Biochemist: The target is an SH3 domain-containing protein from Streptomyces: MLGATVLTLGTILAATPVAGATDTVARDGRPAVENRGDFAVERSFTTWATNVNVRHNNADYARCNNSPSVANCPNVRGKVNPGESFEAWCQKRGSQTVGGNPYWVYIIRPNFSGWMASYYVDYPDHVLPDTPFC

The starting binder is a nanobody: QLQLVESGGGLVQAGGSMRLSCAASRNTKSDAMGWHRQAPGKQRELVAKIIDGIPNYADSVKGRFTISRDNTKNTVYLQMNSLKVEDTAVYYCAAYSKLTRKEYWGQGTQVTVSS

Predicted complex (target, then binder):
């Protein structure tokens, strides 16, 4: 119950490193420094297709994560439509090629996350920019 | 609101192992969780991050460090093996809430690797 919550209202990040004005710091008072740009800010994309499934395997995360495909990722966590942006966490070749594109991307939406065939990302190449491989 | 509290840091000999823990004040199953570190005089750098069972590691720690999480305890761990003096730093637990789009950080725990 008593978390030592010195968040610090107002405690203000005592030592915000000055790395280019990221004053979009979380309001709980800690610095939001993005060394190497990896943690909180991901490249955003959209889709050209409607009702694109975003998938995982609720019973076996590793089977899905190791080799994305409809078969390995049977659970639909949500759907995306044109105009609904999503962040790309990482990408990899899956075990199923969709639309000639063997890559799958792990995407993040406010209400769900999961794997999506990269074919449906509104981008002309198979490999997405600014998206690390996992 | 999300509060993160690190533990497990301390002094360890080079070649040794140490496990850091980060307890979250609420369920973080759907959040991204990770560890960053900052050595004296250096910029804070990502060490490891994980979402939905998908870890990513900095090249300097691949094969030596393992991130994992126990959702029943709302805790994320960093197992650090084959430690080197260059691993000496303050280690920070971090979380990203995709619902609120906010980052949350712990207070940090010191890890000192002596030769």
């Amino acid at each position: 119950m008593l978390g030592a919550t010195v968040l610090t209202l107002g405690t203000i990040l005592a030592a915000t490193p000055v790395a280019g004005a990221t004053d979009t710091v979380a309001r709980d008072g800690r610095p939001a420094v993005e060394n190497r740009g990896d943690f909180a800010v991901e490249r955003s994309f959209t889709t050209w297709a409607t009702n694109v499934n975003v998938r995982h395997n609720n019973a076996d995360y590793a089977r899905c994560n190791n080799s994305p495909s409809v078969a390995n990722c049977p659970n639909v966590r949500g759907k995306v439509n044109p105009g609904e942006s999503f962040e790309a966490w990482c990408q990899k070749r899956g075990s199923q090629t969709v639309g000639g594109n063997p890559y799958w991307v792990y995407i993040i939406r406010p209400n769900f996350s999961g794997w999506m065939a990269s074919y449906y990302v509104d981008y002309p190449d198979h490999v997405l920019p600014d998206t690390p491989f996992c | 609101q999300l509060q993160l509290v690190e533990s497990g840091g301390g002094l360890v000999q080079a070649g040794g192992s140490m496990r850091l823990s980060c307890a979250a004040s609420r369920n973080t199953k759907s959040d991204a969780m990770g560890w960053h570190r900052q050595a004296p005089g250096k910029q804070r750098e990502l060490v490891a991050k994980i979402i939905d069972g998908i870890p990513n590691y900095a090249d300097s720690v691949k094969g030596r460090f393992t991130i994992s999480r126990d959702n029943t305890k709302n805790t994320v761990y960093l197992q650090m093996n084959s430690l080197k003096v260059e691993d000496t730093a303050v280690y920070y637990c971090a979380a990203y809430s995709k619902l609120t789009r906010k980052e949350y950080w712990g207070q940090g725990t010191q890890v000192t690797v002596s030769s």

Where do they meet?

Structural biologist: The binder's CDR2 lies against target strand residues W89, Y106 and I108. Its CDR1, CDR3 and framework gather around target loop residue F39, with target E87 nearby. Numbering is sequential along each chain, without an antibody scheme. All structures and effects on binding here are computed predictions, not measurements.

Biochemist: Take D52Q. In CDR2, D52 forms a salt bridge with target R77, hydrogen bonds to N65, Y106 and S113, and touches H56 and Y61. Is it true, as my colleague thinks, that the variant binds more poorly?

Structural biologist: Yes, predicted binding is far poorer, so the start remains the running best. The variant cannot be placed reliably. Presumably the short, charged aspartate fits this polar cluster better than a longer, neutral glutamine.

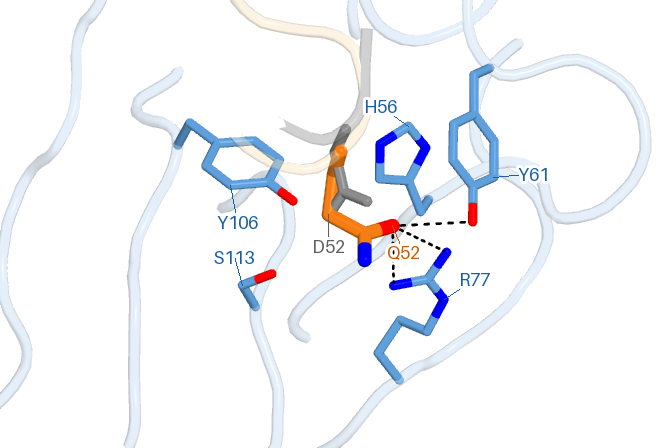
D52Q, with the old side chain gray, the new one orange, and target H56, Y61, R77, Y106 and S113 blue. In every panel, a dashed line is a polar contact in that particular model; only those that persist from model to model count as bonds in the text.

Biochemist: What's the likely effect of R101Y? In CDR3, R101 pairs with target E87.

Structural biologist: Likely a loss in binding. No dependable pose emerges, but tyrosine cannot form that salt bridge, which may be the cost.

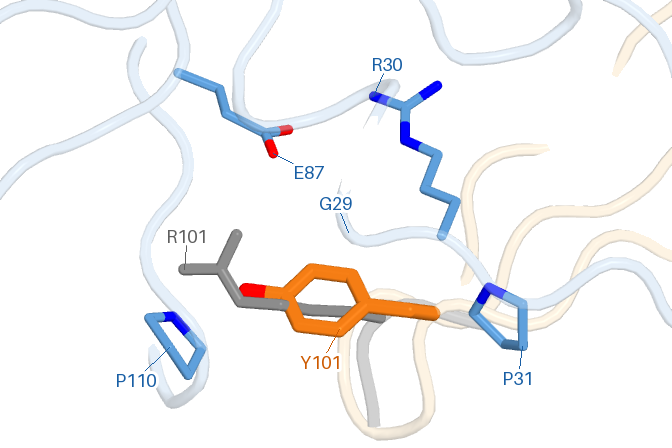
R101Y, with target R30, E87 and P110.

Biochemist: In CDR2, N56 only grazes target W89, C90, F133 and C134. Could N56L give a tighter hold?

Structural biologist: Yes, a far tighter predicted hold, making this the running best. Leucine rests against target W89, C90 and P132, a nonpolar patch that probably suits it better than an amide. Binder I54 also gains packing and a backbone hydrogen bond with target W89, and binder K49 bonds to the backbone of target F39.

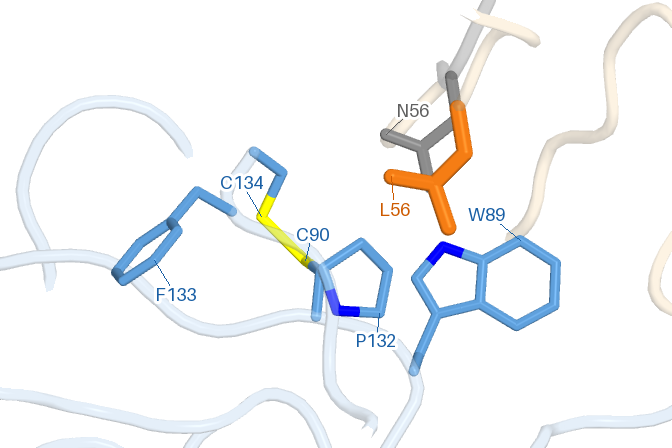
N56L, with target W89, C90, P132, F133 and C134.

Biochemist: K98G removes a CDR3 side chain lying against target I108 and P110. Does binding suffer, as my colleague suspects?

Structural biologist: No, computed binding is comparable, and K98 stays. Glycine just brushes that surface, while binder Y96 gains packing against target E87. The lysine's contacts seem to contribute little.

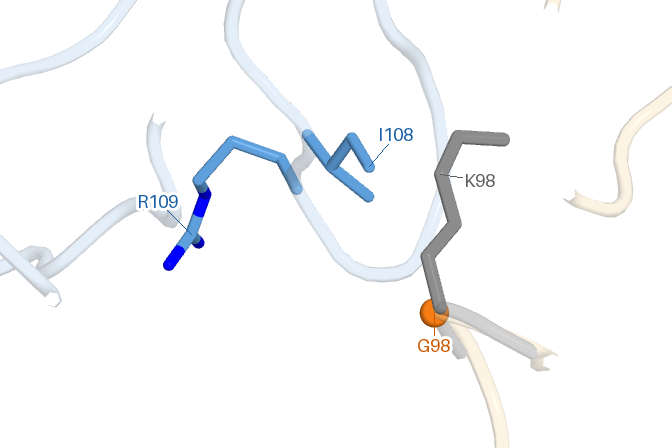
K98G near target I108 and R109, with the old binder laid onto the new pose.

Biochemist: In CDR2, I51 sits on target W89, Y106 and I108. What should I expect from I51Y?

Structural biologist: No real change is predicted, so I51 stays. Tyrosine keeps those contacts and reaches target S113, but the pose shifts, and binder K49 and D52 lose some contacts. The gains and losses may cancel.

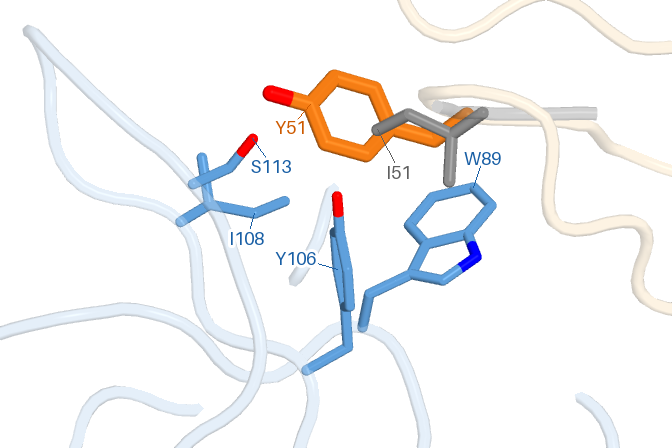
I51Y, with target W89, Y106, I108 and S113.

Biochemist: In CDR2, K49 lies along target F39 and W89 and bonds to F39's backbone. Could K49V tighten the hold?

Structural biologist: No, the modelled hold is looser. The binder adopts a different pose, with valine touching only target W89. Valine lacks lysine's reach and amino group, and either could matter.

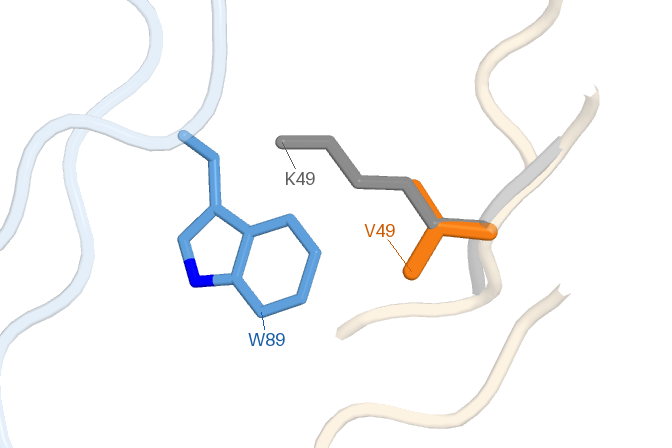
K49V near target W89, with the old binder laid onto the new pose.

Biochemist: The next step is L56Y+A95I+L99H. Binder L56 contacts target W89, C90 and P132. In CDR3, A95 skims target F39, and L99 skims target P110 and N111. My colleague expects poorer binding. Do you agree?

Structural biologist: Yes, it is predicted to be far poorer. H99 bonds to the backbone of target P110 and I95 remains peripheral, but Y56 keeps only target P132, and binder K49 and I54 lose what they gained with N56L. Tyrosine may be too bulky, though this step cannot isolate a cause.

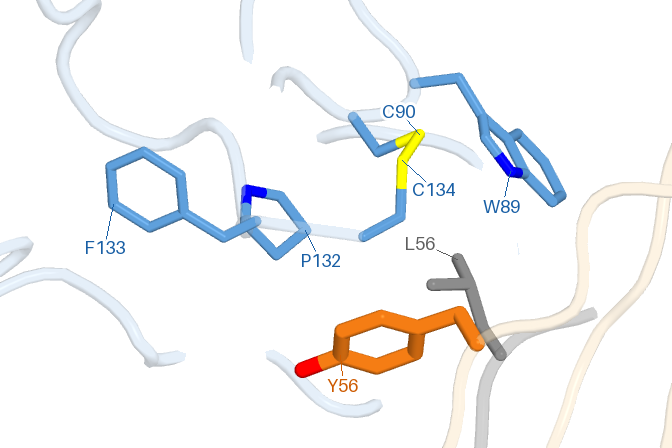
L56Y, with target W89, C90, P132, F133 and C134.

Biochemist: In CDR1, G34 hardly reaches target F39. What's the likely effect of G34R?

Structural biologist: Likely no real change, so glycine stays. In a shifted pose, binder R34 and K49 form salt bridges with target E42, and binder L46 meets target F39 and A40. Binder A32, H36 and A94 lose F39, perhaps offsetting those gains.

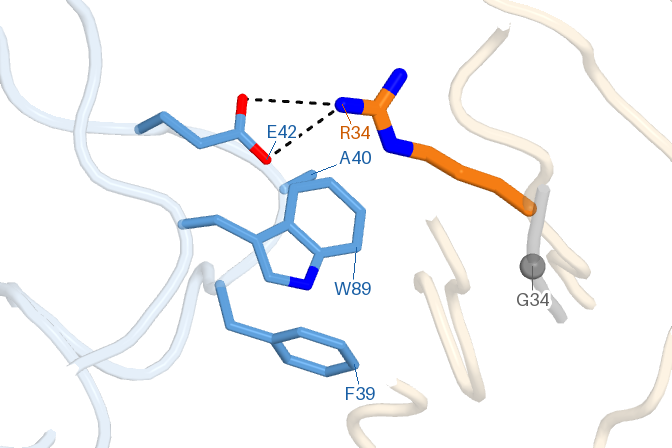
G34R, with target F39, A40, E42 and W89.

Biochemist: Consider I50F+D52H+I54S, all in CDR2. I50 grazes target W89, D52 occupies its polar cluster, and I54 nestles among target N65, W89, Y106, W115 and C134. Could this hold more tightly?

Structural biologist: No, the predicted hold is far looser, with no trustworthy pose. Losing both the aspartate's bonds and the isoleucine's nonpolar bulk is a plausible reason, but the replacements cannot be judged separately.

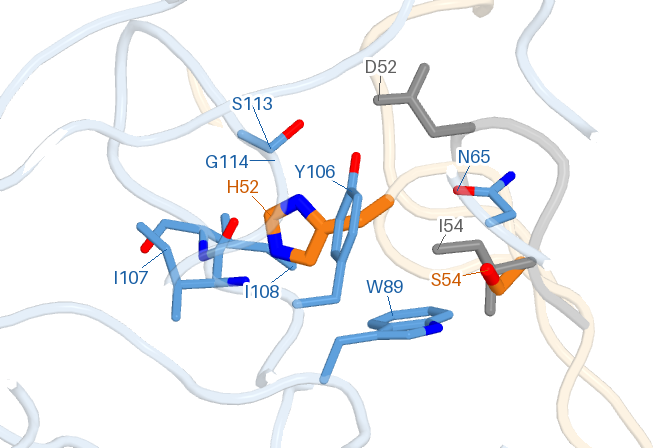
D52H+I54S near target N65, W89, Y106 and S113, with the variant laid onto the earlier design's pose.

Biochemist: L99Q alters the binder residue skimming target P110 and N111. Is my colleague justified in expecting weaker binding?

Structural biologist: No, computed binding is comparable, and L99 stays. Glutamine only brushes target P110, suggesting a peripheral position. As the pose shifts, binder K49 bonds to the backbone of target D38, and binder A32 loses target F39.

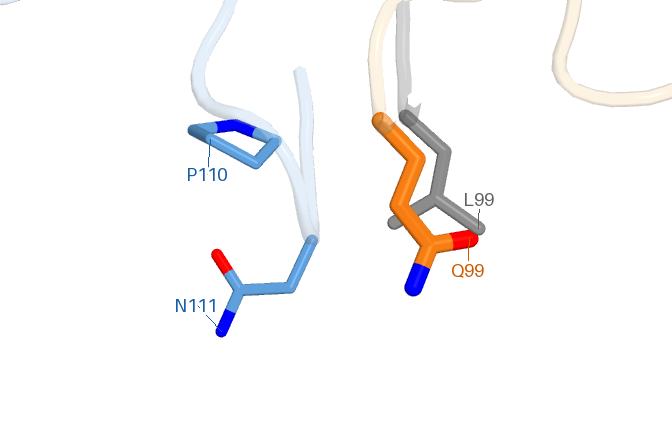
L99Q, with target P110 and N111.

Biochemist: In the running best, A32 of CDR1 touches target F39 and W89. What would A32I do?

Structural biologist: A gain in binding is predicted, so it joins N56L in the running best. Isoleucine meets the same rings and probably fills the space beside them better. The pose shifts, with binder L56 leaving target C90 and binder Y96 losing its hydrogen bond to target E87.

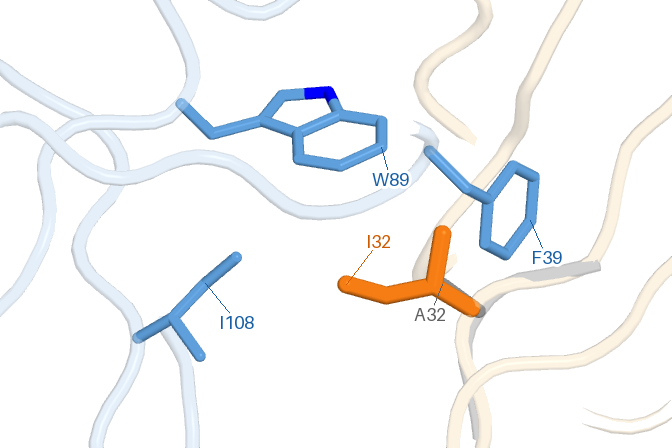
A32I near target F39, W89 and I108, with the old binder laid onto the new pose.

Biochemist: Binder R101 now has no consistent partner on the target. Could R101D strengthen the hold?

Structural biologist: No, the modelled hold stays similar, and R101 remains. Aspartate just grazes target R36. Unlike R101Y earlier, this replacement has no salt bridge to break, which may explain the tolerance.

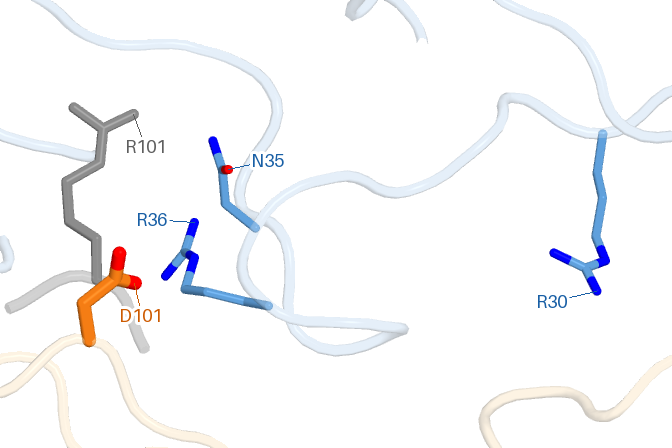
R101D, with target R30, N35 and R36.

Biochemist: G34L replaces the binder glycine at the edge of target F39. My colleague thinks it binds more poorly. What's your opinion?

Structural biologist: Predicted binding is comparable, so G34 stays. The pose shifts, and binder L34 and W105 settle against target F39 while binder I32 loses it. As with arginine, a larger side chain seems merely to trade contacts.

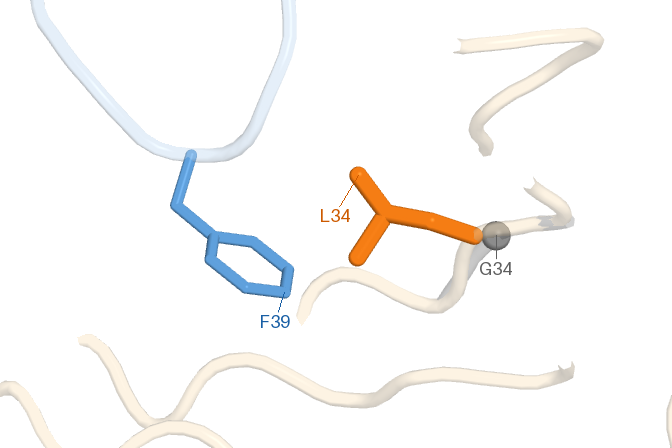
G34L near target F39, with the old binder laid onto the new pose.

Biochemist: Binder I54 sits among target N65, W89, Y106, W115 and C134, its backbone bonded to W89. What's the likely effect of I54Y?

Structural biologist: Likely a large loss in binding. Tyrosine keeps those contacts and adds target C90, but binder I51 loses target Y106, and binder D52 loses target H56 and its bond to N65. The larger ring may push its neighbours out of place.

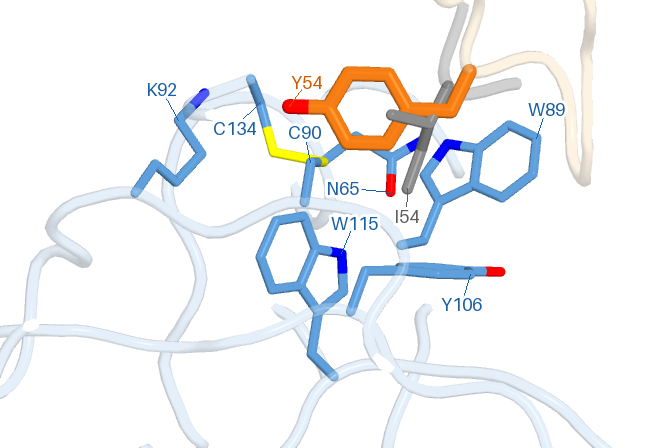
I54Y, with target N65, W89, C90, Y106, W115 and C134.

Biochemist: Could I51L+Y96R+L99R give a tighter hold? Binder I51 touches target W89, Y106 and I108, binder Y96 lies on target F39 and A40, and binder L99 grazes target P110.

Structural biologist: Yes, the predicted hold is tighter, and all three enter the running best. L51 keeps the same partners and R99 stays peripheral, while R96 touches target F39 and forms salt bridges with E42 and E87. In the shifted pose, binder R101 regains target E87 and binder K98 trades target P110 for a bond to S113, though binder D52 loses target H56 and R77. Charge pairing with the glutamates may help, but no single replacement can take the credit.

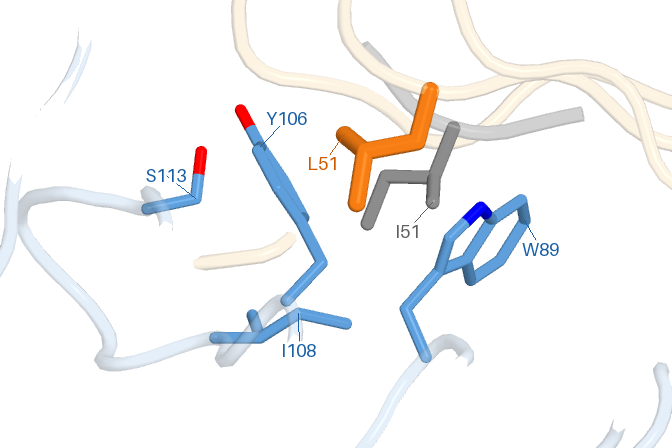
I51L, with target W89, Y106, I108 and S113.

Biochemist: I54V shortens the binder side chain now contacting target N65, W89, C90, Y106, W115 and C134. Does it bind more poorly, as my colleague believes?

Structural biologist: Yes, computed binding is weaker. Valine loses target C90 and W115, although binder D52 recovers its salt bridge with target R77. Together with I54Y, this suggests a pocket closely matched to isoleucine's size.

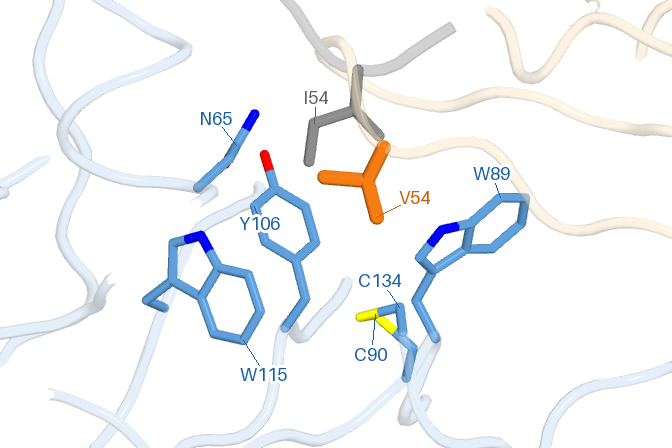
I54V, with target N65, W89, C90, Y106, W115 and C134.

Biochemist: Binder I50 makes only glancing contact with target W89. What's the likely effect of I50E?

Structural biologist: Likely no real change, so I50 stays. Glutamate makes the same faint contact, probably because this side chain lies mostly outside the interface.

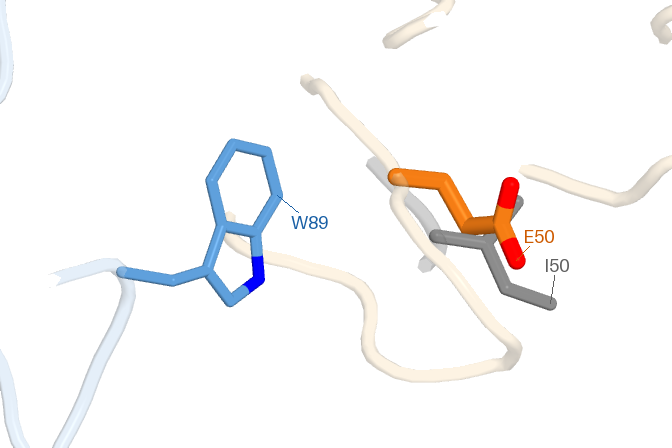
I50E, with target W89.

Biochemist: Which design comes out best overall?

Structural biologist: The one carrying A32I+I51L+N56L+Y96R+L99R, which has a confidently modelled interface and is predicted to bind far better than the start: QLQLVESGGGLVQAGGSMRLSCAASRNTKSDIMGWHRQAPGKQRELVAKILDGIPLYADSVKGRFTISRDNTKNTVYLQMNSLKVEDTAVYYCAARSKRTRKEYWGQGTQVTVSS

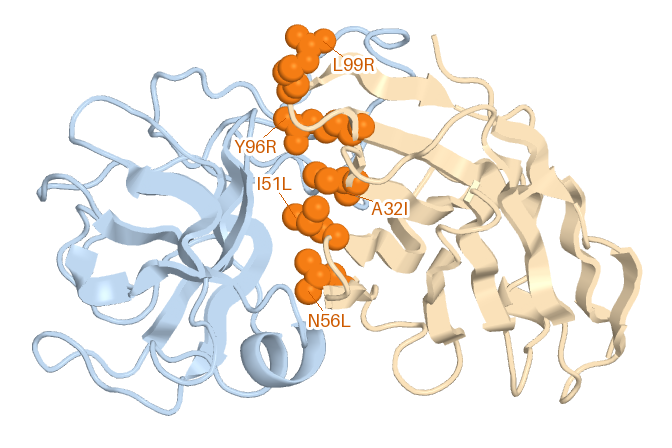
The whole final complex, with the target pale blue, the binder pale orange, and side chains that differ from the start as orange spheres.

Biochemist: So what does this target want from a binder?

Structural biologist: The predictions favor medium-sized aliphatic side chains around target W89: binder I32 beside target F39, binder I54 reaching target W115, and binder L56 against target P132. Binder position 51, over target Y106 and I108, is more accommodating, with leucine in the best design.

They also favor aspartate at binder position 52, bonding to target Y106 and S113, and long, positive side chains at 49, 96 and 101 facing target E42 and E87, although R96 appears only in a combined step and R101's value depends on the pose. They argue against glutamine at 52, valine at 49, anything as small as valine or as large as tyrosine at 54, and, less certainly, tyrosine at 56. Single replacements at 34, 50, 98 and 99 make little predicted difference, and added contacts seem to offer nothing when they displace those around target F39, W89 and Y106.